# Mutating a nanobody against an archaeal rRNA-modifying enzyme

The target is 16S rRNA aminocarboxypropyltransferase from unclassified Thermoplasmatales.

Target sequence: MLDADDAIQKPRILFAYLGEDDPTKSTMLKLKRFGLAEKTGMKKISQTLSLTPFADVFVTPADSAIILERGISVIDGSWARIEGIRNLRMRFPRKLPLLVPANPVNFGKPGKLSSVEAIAAALYICGFRSSSTLVLSKFNWGMQFLKVNMEPLEEYSSCSSQEDVTKAESLFF

Starting nanobody (both chains numbered sequentially): QVQLVESGGGLVQAGGSLRLSCAASGSSIRWAIMGWYRQAPGKQRELVAAIKPFGSPEYADSVKGRFTLSRDNAKNTVYLQMNSLKPEDTAVYYCNVRRRGEYWGQGTQVTVSS

In silico complex, binder last:
Amino acid sequence: MLDADDAIQKPRILFAYLGEDDPTKSTMLKLKRFGLAEKTGMKKISQTLSLTPFADVFVTPADSAIILERGISVIDGSWARIEGIRNLRMRFPRKLPLLVPANPVNFGKPGKLSSVEAIAAALYICGFRSSSTLVLSKFNWGMQFLKVNMEPLEEYSSCSSQEDVTKAESLFF
Amino acid sequence: QVQLVESGGGLVQAGGSLRLSCAASGSSIRWAIMGWYRQAPGKQRELVAAIKPFGSPEYADSVKGRFTLSRDNAKNTVYLQMNSLKPEDTAVYYCNVRRRGEYWGQGTQVTVSS
Repeated sequence: MLDADDAIQKPRILFAYLGEDDPTKSTMLKLKRFGLAEKTGMKKISQTLSLTPFADVFVTPADSAIILERGISVIDGSWARIEGIRNLRMRFPRKLPLLVPANPVNFGKPGKLSSVEAIAAALYICGFRSSSTLVLSKFNWGMQFLKVNMEPLEEYSSCSSQEDVTKAESLFF
Repeated sequence: QVQLVESGGGLVQAGGSLRLSCAASGSSIRWAIMGWYRQAPGKQRELVAAIKPFGSPEYADSVKGRFTLSRDNAKNTVYLQMNSLKPEDTAVYYCNVRRRGEYWGQGTQVTVSS
């Protein structure tokens, strides 16, 4: 029988790459180079828990089972290219509550998270703290994201309803 | 538990300025809602200004444009810069911190003479 201590499951992290003006700035392509994320197509994305700005539903800890079963995903690309897929149907679309980015492009601009920050935040909220820390560790500013958002992330990780998330968000923003 | 010590109150002529400070100890104010309230004799305590951890300051209409709230997380301190003071601003000013509990300072008297 397999050793149970060796069977620690980590969520699959997937992304659809729609392109950016400078692909070296893609945080998800960097994660792929480290073997921490899998590039895939929109058909597979639609069957995962998908982080999308078009979602009406906040991520909550209740999403942990979906993430373990199906993986978590993000659509990585410029806003213009992401806008073109606004009407595509997703089975489990989710949005994040406000957080403060630490990436150098959008430093300090609430809600302007990089793809890796979005993935790490959702993983943290859903209890996958080791996976959250691991993906952020590949970026010089990654641990700063957790430090700045420590209390918001703890509050969001205690939420059981959409209303709870709205209330928690209002404590900080 | 959080301890709050206000300072900077005093007597000032109308049109003058004062800067109130509220130094916190016992816990970081980085993730707290910080505010200043005031209470004039015979009146209810009223909000003057407040700031959320990642938000812009908000002000009571009566002080907007004259008062400026700021915070220095490194010094664990919040400030209220009060300009163009009026006799109507005379009150005891209280610092308030809200995070998993609500904490008040002892108050500092501000008196604005004509």

The structures and binding effects below, however plausible, are computed predictions, not measurements.

## Step 1

The starting nanobody is the first reference. Its Lys52 changes to Trp, Gly55 to Arg and Arg99 to His. Lys52 hydrogen-bonds to target Ser170's backbone, Gly55 grazes target Phe172, and Arg99 forms salt bridges with target Glu151 and Glu155. Does the binder become less sticky?

Prediction: Yes, much less, with no reliable placement on the target. Crowding in CDR2 and lost charge pairing are both possible causes.

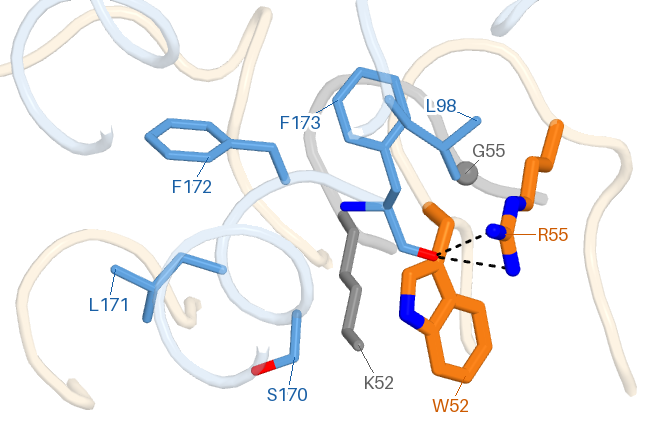
Lys52 to Trp and Gly55 to Arg near target Ser170 and Phe172, with old side chains gray, new ones orange and target residues blue. Dashes in these pictures mark polar contacts in a single prediction; the discussion ignores those that don't recur across predictions.

## Step 2

Binder Arg99, the CDR3 partner of target Glu151 and Glu155, changes to Tyr. How would you characterise the outcome?

Prediction: Impaired binding. Tyr99 rests against Glu151, and binder Phe54 loses target Val148. In this setting, a neutral ring apparently cannot repay the lost salt bridges.

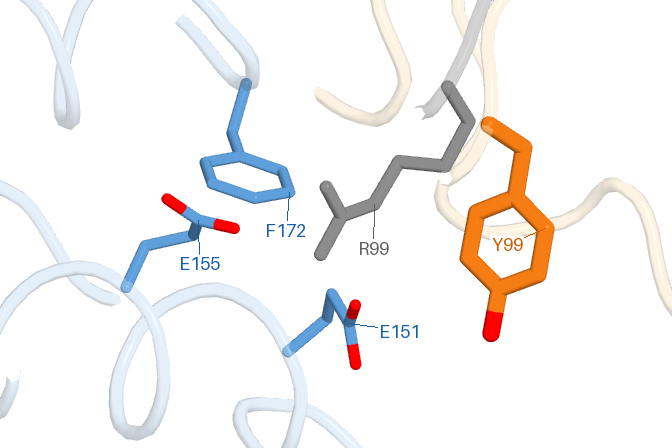
Arg99 to Tyr beside target Glu151, Glu155 and Phe172.

## Step 3

In CDR1, Ser28 changes to Thr, Arg30 to Leu and Met34 to Ser. Only Arg30 reaches the target, brushing Val148. Is binding impaired?

Prediction: Yes, impaired. None of the new residues holds a contact, though binder Arg99 settles against target Glu155. The contacts do not explain the decline; position 34 usually faces inward, so shrinking it may loosen the loop.

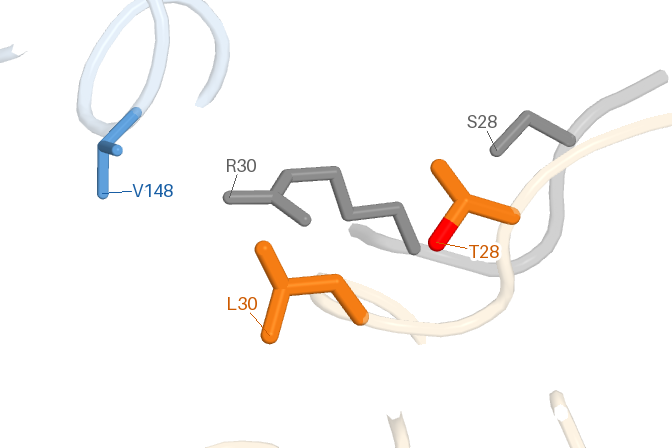
Arg30 to Leu and Ser28 to Thr, with target Val148.

## Step 4

Binder Trp31 changes to Phe, Ile33 to Ser and Pro53 to Ala. Trp31 hydrogen-bonds to target Val148's backbone and lies against Met150, Glu151 and Phe172. Ile33 skims target Leu171, and Pro53 touches Phe172. Does the binder lose its grip?

Prediction: Yes, severely, leaving no trustworthy pose. Phe lacks Trp's hydrogen-bond donor and all three side chains shrink, but their effects cannot be separated.

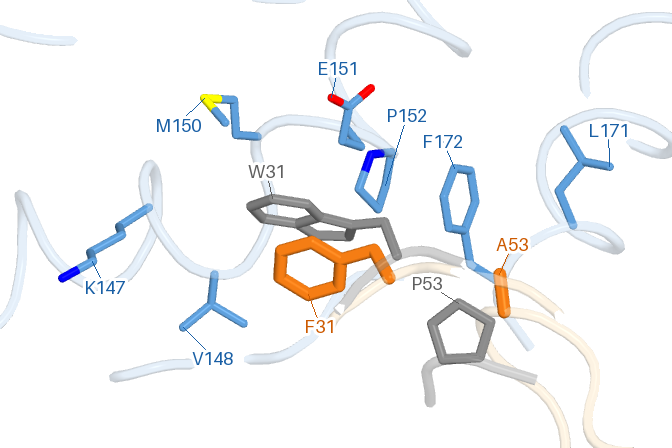
Trp31 to Phe and Pro53 to Ala, overlaid on the earlier pose near target Val148, Met150 and Phe172.

## Step 5

Binder Ile29, in CDR1 and without a lasting target contact, changes to Tyr. What happens to binding?

Prediction: It improves, and this variant becomes the reference. Tyr29 also stays clear of the target, while binder Arg99 gains contact with target Phe172. The benefit may be indirect, through loop shape.

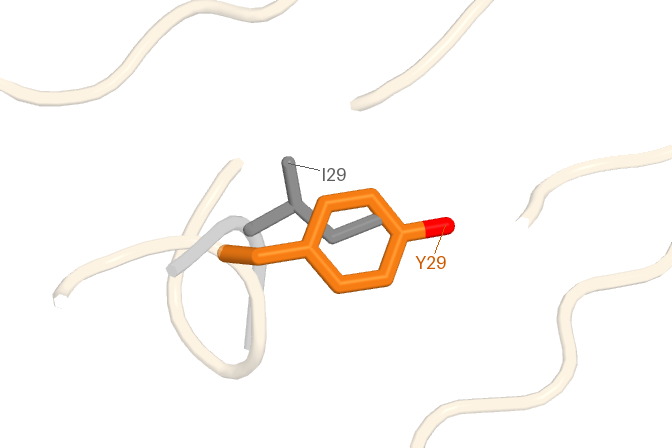
Ile29 to Tyr, with no target residue close enough to draw.

## Step 6

With Tyr29 in place, binder Arg99 changes to Tyr. The arginine now touches target Phe172 as well as pairing with Glu151 and Glu155. Does binding suffer?

Prediction: Yes, greatly. Tyr99 keeps only Glu151, and binder Arg100 loses a salt bridge to Glu155. The acidic patch probably loses its partners without adequate replacement.

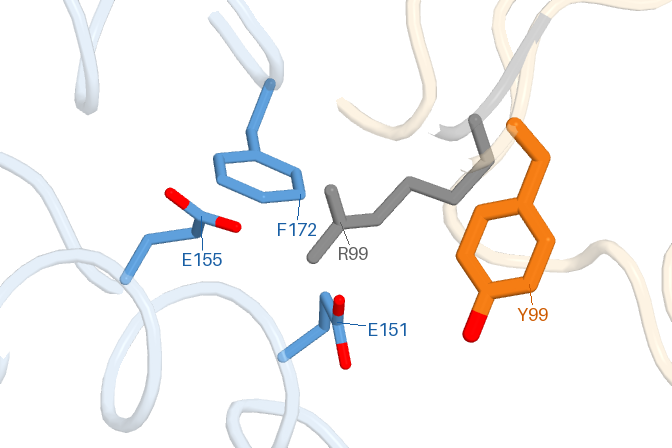
Arg99 to Tyr near target Glu151, Glu155 and Phe172.

## Step 7

Binder Ser28 changes to Thr, Arg30 to Ile and Pro53 to Leu. Ser28 is off the interface, Arg30 brushes target Val148, and Pro53 meets target Phe172. Is the variant less sticky?

Prediction: Yes, far less. Ile30 still grazes Val148, but Leu53 leaves the target and binder Phe54 loses its backbone hydrogen bond with Phe172. New contacts, including binder Tyr29 bonding to target Glu151, suggest a shifted pose that seats CDR2 less well.

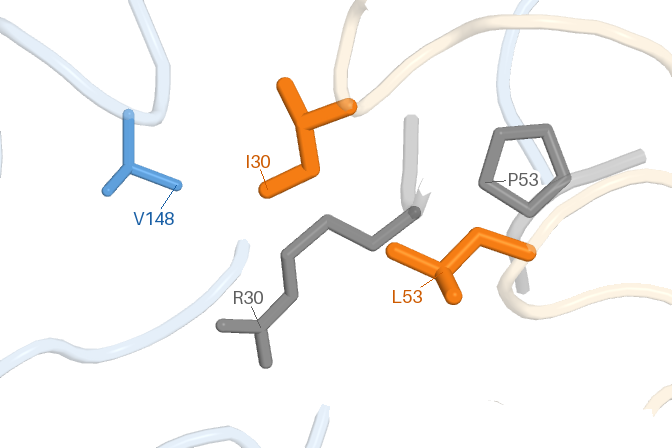
Pro53 to Leu and Arg30 to Ile, with target Val148 and the old binder overlaid on the new pose.

## Step 8

Binder Lys52 changes to Val, Phe54 to Ile and Arg99 to Asn. Lys52 bonds to target Ser170, Phe54 nestles among target Val100, Val148, Phe172 and Phe173, and Arg99 pairs with the glutamates. How does binding fare?

Prediction: It is badly impaired, and no dependable pose emerges. Shortening three central side chains probably removes too much polar and hydrophobic contact at once.

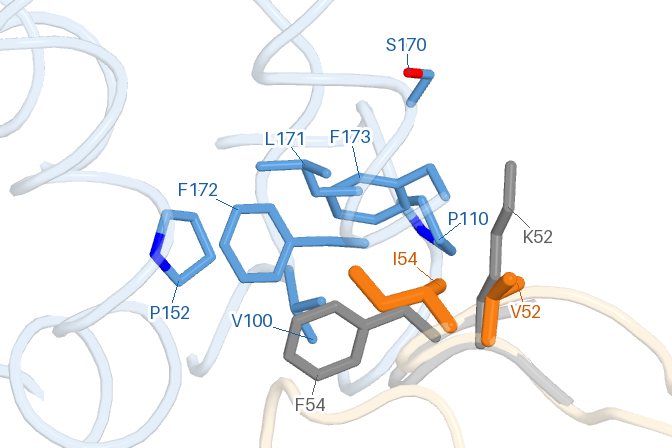
Phe54 to Ile and Lys52 to Val, overlaid on the earlier pose near target Val100, Ser170, Phe172 and Phe173.

## Step 9

Binder Ser28, which sits away from the target, changes to Thr alone. Is binding impaired?

Prediction: No, it is roughly preserved, and the reference stays. Thr28 makes no contact either, suggesting that the losses in steps 3 and 7 come mainly from the accompanying mutations.

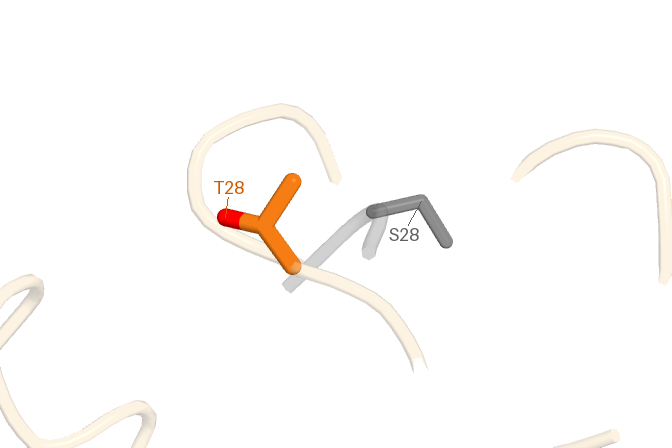
Ser28 to Thr, with no target residue within drawing range.

## Step 10

Binder Arg30 changes to Leu, Trp31 to Tyr and Phe54 to Ile. Arg30 skims target Val148, Trp31 bonds to that residue's backbone, and Phe54 fills the hydrophobic patch around target Phe172. Does the binder become less sticky?

Prediction: Yes, markedly, with no credible docking. Ile54 is shared with step 8, hinting that the ring matters, although neither step isolates it.

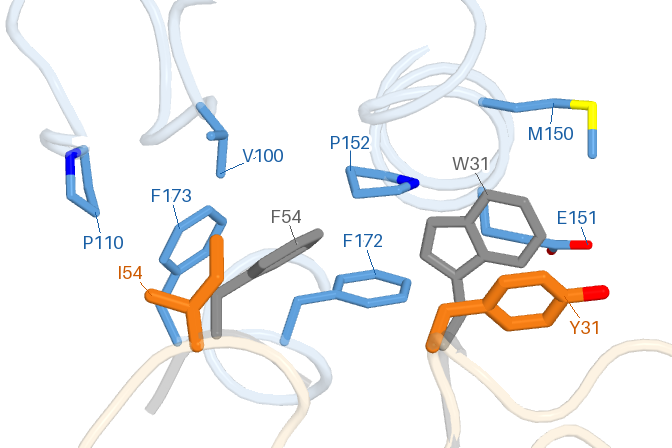
Trp31 to Tyr and Phe54 to Ile, overlaid on the earlier pose near target Val100, Met150 and Phe172.

## Step 11

Binder Pro53 changes to Ile, Ser56 to Gly and Arg99 to Tyr. Pro53 touches target Phe172, Ser56 has no regular partner, and Arg99 engages target Glu151, Glu155 and Phe172. Characterise the outcome.

Prediction: Improved binding, and all three mutations enter the reference. Ile53 keeps Phe172, while Tyr99 lies against Glu151, Glu155 and Phe172 and hydrogen-bonds to Glu155. Binder Trp31 withdraws, and Arg30 takes over at Glu151 and the backbone of target Val148.

Tyr99 alone is unfavorable in steps 2 and 6, so the CDR2 mutations may permit an arrangement that suits it.

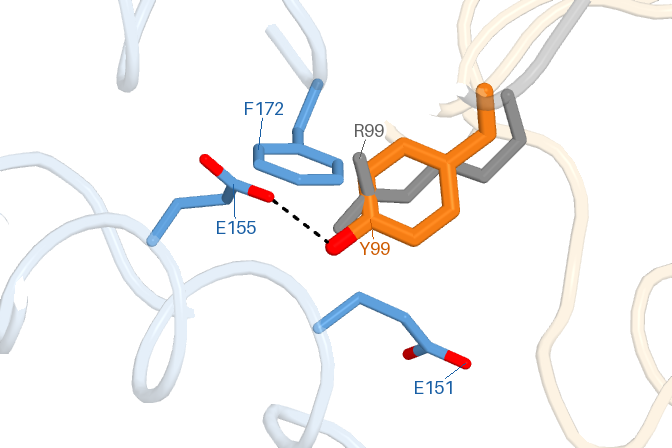
Arg99 to Tyr alongside target Glu151, Glu155 and Phe172.

## Step 12

Binder Ala32, in CDR1 against target Leu171 and Phe172, changes to Asn. Is binding weakened?

Prediction: Yes, sharply, even though Asn32 keeps both contacts and adds a hydrogen bond to Leu171's backbone. Fitting a larger, polar group against this hydrophobic surface may cost more than the bond returns.

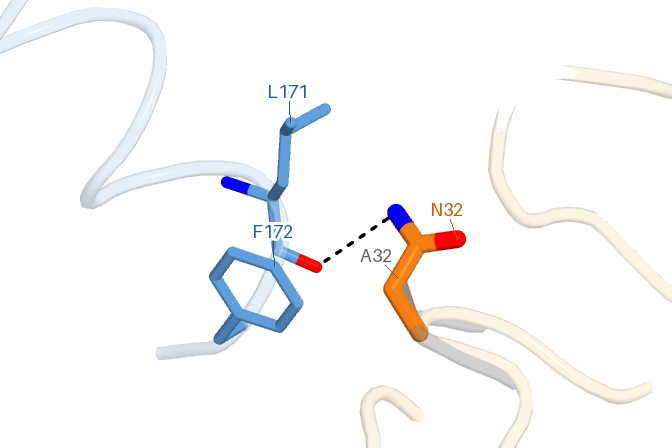
Ala32 to Asn beside target Leu171 and Phe172.

## Step 13

Binder Tyr29 changes to Arg, Ala32 to Tyr and Arg100 to Tyr. Tyr29 now touches target Glu151, Ala32 meets Leu171 and Phe172, and Arg100 pairs with Glu155. Does the binder hold less tightly?

Prediction: Yes, far less. Arg29 loses contact, Tyr32 extends to Glu151, and Tyr100 trades the salt bridge for contact with target Glu154. Binder Arg30 and Tyr99 lose hydrogen bonds to the glutamates. Bulk at 32 and lost charge at 100 may both contribute.

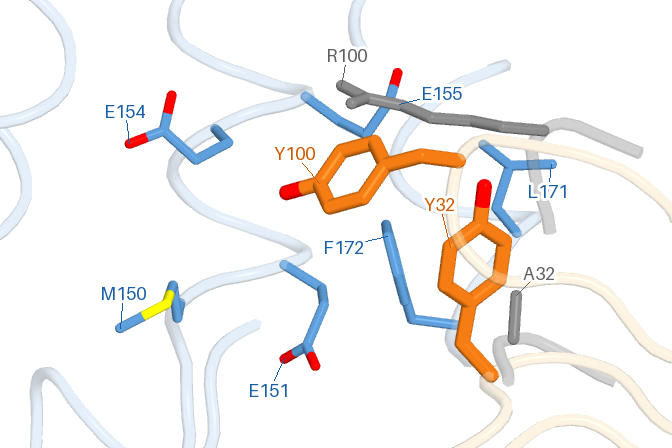
Ala32 to Tyr and Arg100 to Tyr, with target Glu151, Glu154, Glu155, Leu171 and Phe172.

## Step 14

Binder Tyr29 changes to Asn, Phe54 to Trp and Tyr99 to Met. Tyr29 touches target Glu151, Phe54 occupies the hydrophobic patch, and Tyr99 bonds to target Glu155. What is the effect on binding?

Prediction: Strongly impaired. Asn29 only skims the target, Trp54 keeps the backbone bond but loses target Val148 and Pro152, and Met99 loses Glu155. A poorer ring fit and the missing hydroxyl at 99 are plausible causes.

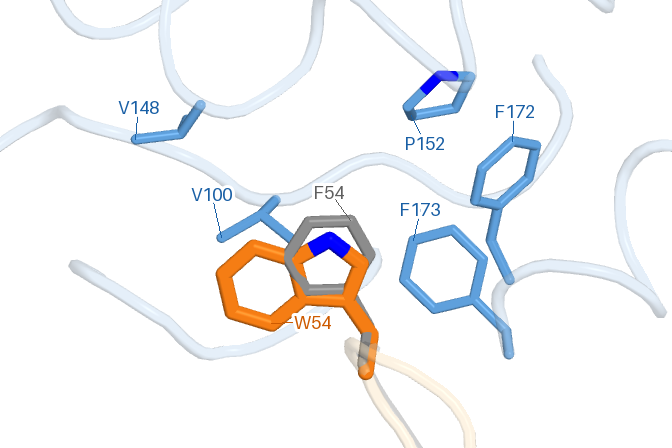
Phe54 to Trp among target Val100, Val148, Pro152, Phe172 and Phe173.

## Step 15

In CDR1, Tyr29 changes to His, Trp31 to Phe and Ile33 to Glu. Tyr29 leans on target Glu151, Trp31 now has no lasting contact, and Ile33 grazes target Leu171. Is binding impaired?

Prediction: Not at all; it is enhanced, giving a new reference. His29 just brushes Glu151, while Phe31 and Glu33 stay off the target, so contacts do not explain the gain. Unlike in step 4, replacing Trp31 sacrifices no hydrogen bond to the target.

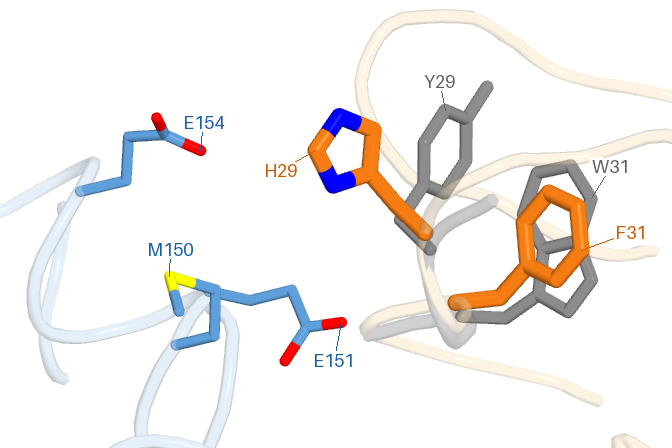
Tyr29 to His and Trp31 to Phe near target Met150, Glu151 and Glu154.

## Step 16

Binder Ile53, against target Phe172, changes to Met. Does the binder become less sticky?

Prediction: No, it is about equally sticky, and the reference stays. Met53 keeps Phe172 and reaches target Glu151, while binder Arg30 gains a bond to target Lys147's backbone. Either hydrophobic side chain seems adequate.

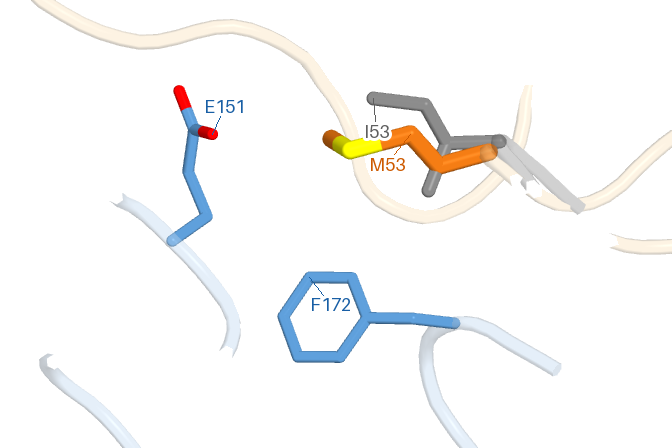
Ile53 to Met beside target Glu151 and Phe172.

## What this target wants

The best design comes from step 15, with a confidently modelled interface and much better predicted binding than the start. It carries His29, Phe31, Glu33, Ile53, Gly56 and Tyr99.

Final sequence: QVQLVESGGGLVQAGGSLRLSCAASGSSHRFAEMGWYRQAPGKQRELVAAIKIFGGPEYADSVKGRFTLSRDNAKNTVYLQMNSLKPEDTAVYYCNVRYRGEYWGQGTQVTVSS

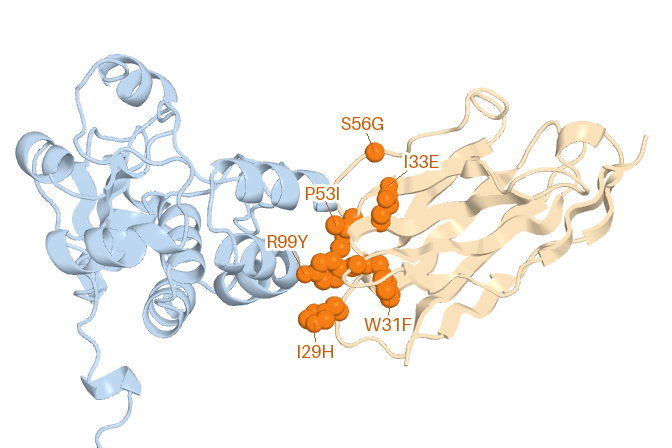
The final complex, with the target pale blue, the binder pale orange and side chains that differ from the start as orange spheres.

The predictions favor hydrophobic contact around target Phe172. Binder Phe54 lies among target Val100, Val148, Pro152, Phe172 and Phe173, and forms a backbone hydrogen bond with Phe172. Ile or Met at binder position 53 and a small Ala at 32 flank it, while Lys52 bonds to target Ser170's backbone.

They also favor positive charges and hydrogen-bond donors facing the target's acidic helix. Binder Arg30 pairs with Glu151 and bonds to Val148's backbone, and Arg100 pairs with Glu155. Position 99 suits Arg in the starting arrangement, with Tyr favored only alongside Ile53 and Gly56.

The predictions argue against enlarging Ala32 and against introducing Tyr99 alone. Replacing Arg30, Lys52, Phe54 or Arg100 also looks risky, although each is changed only in combination with other mutations.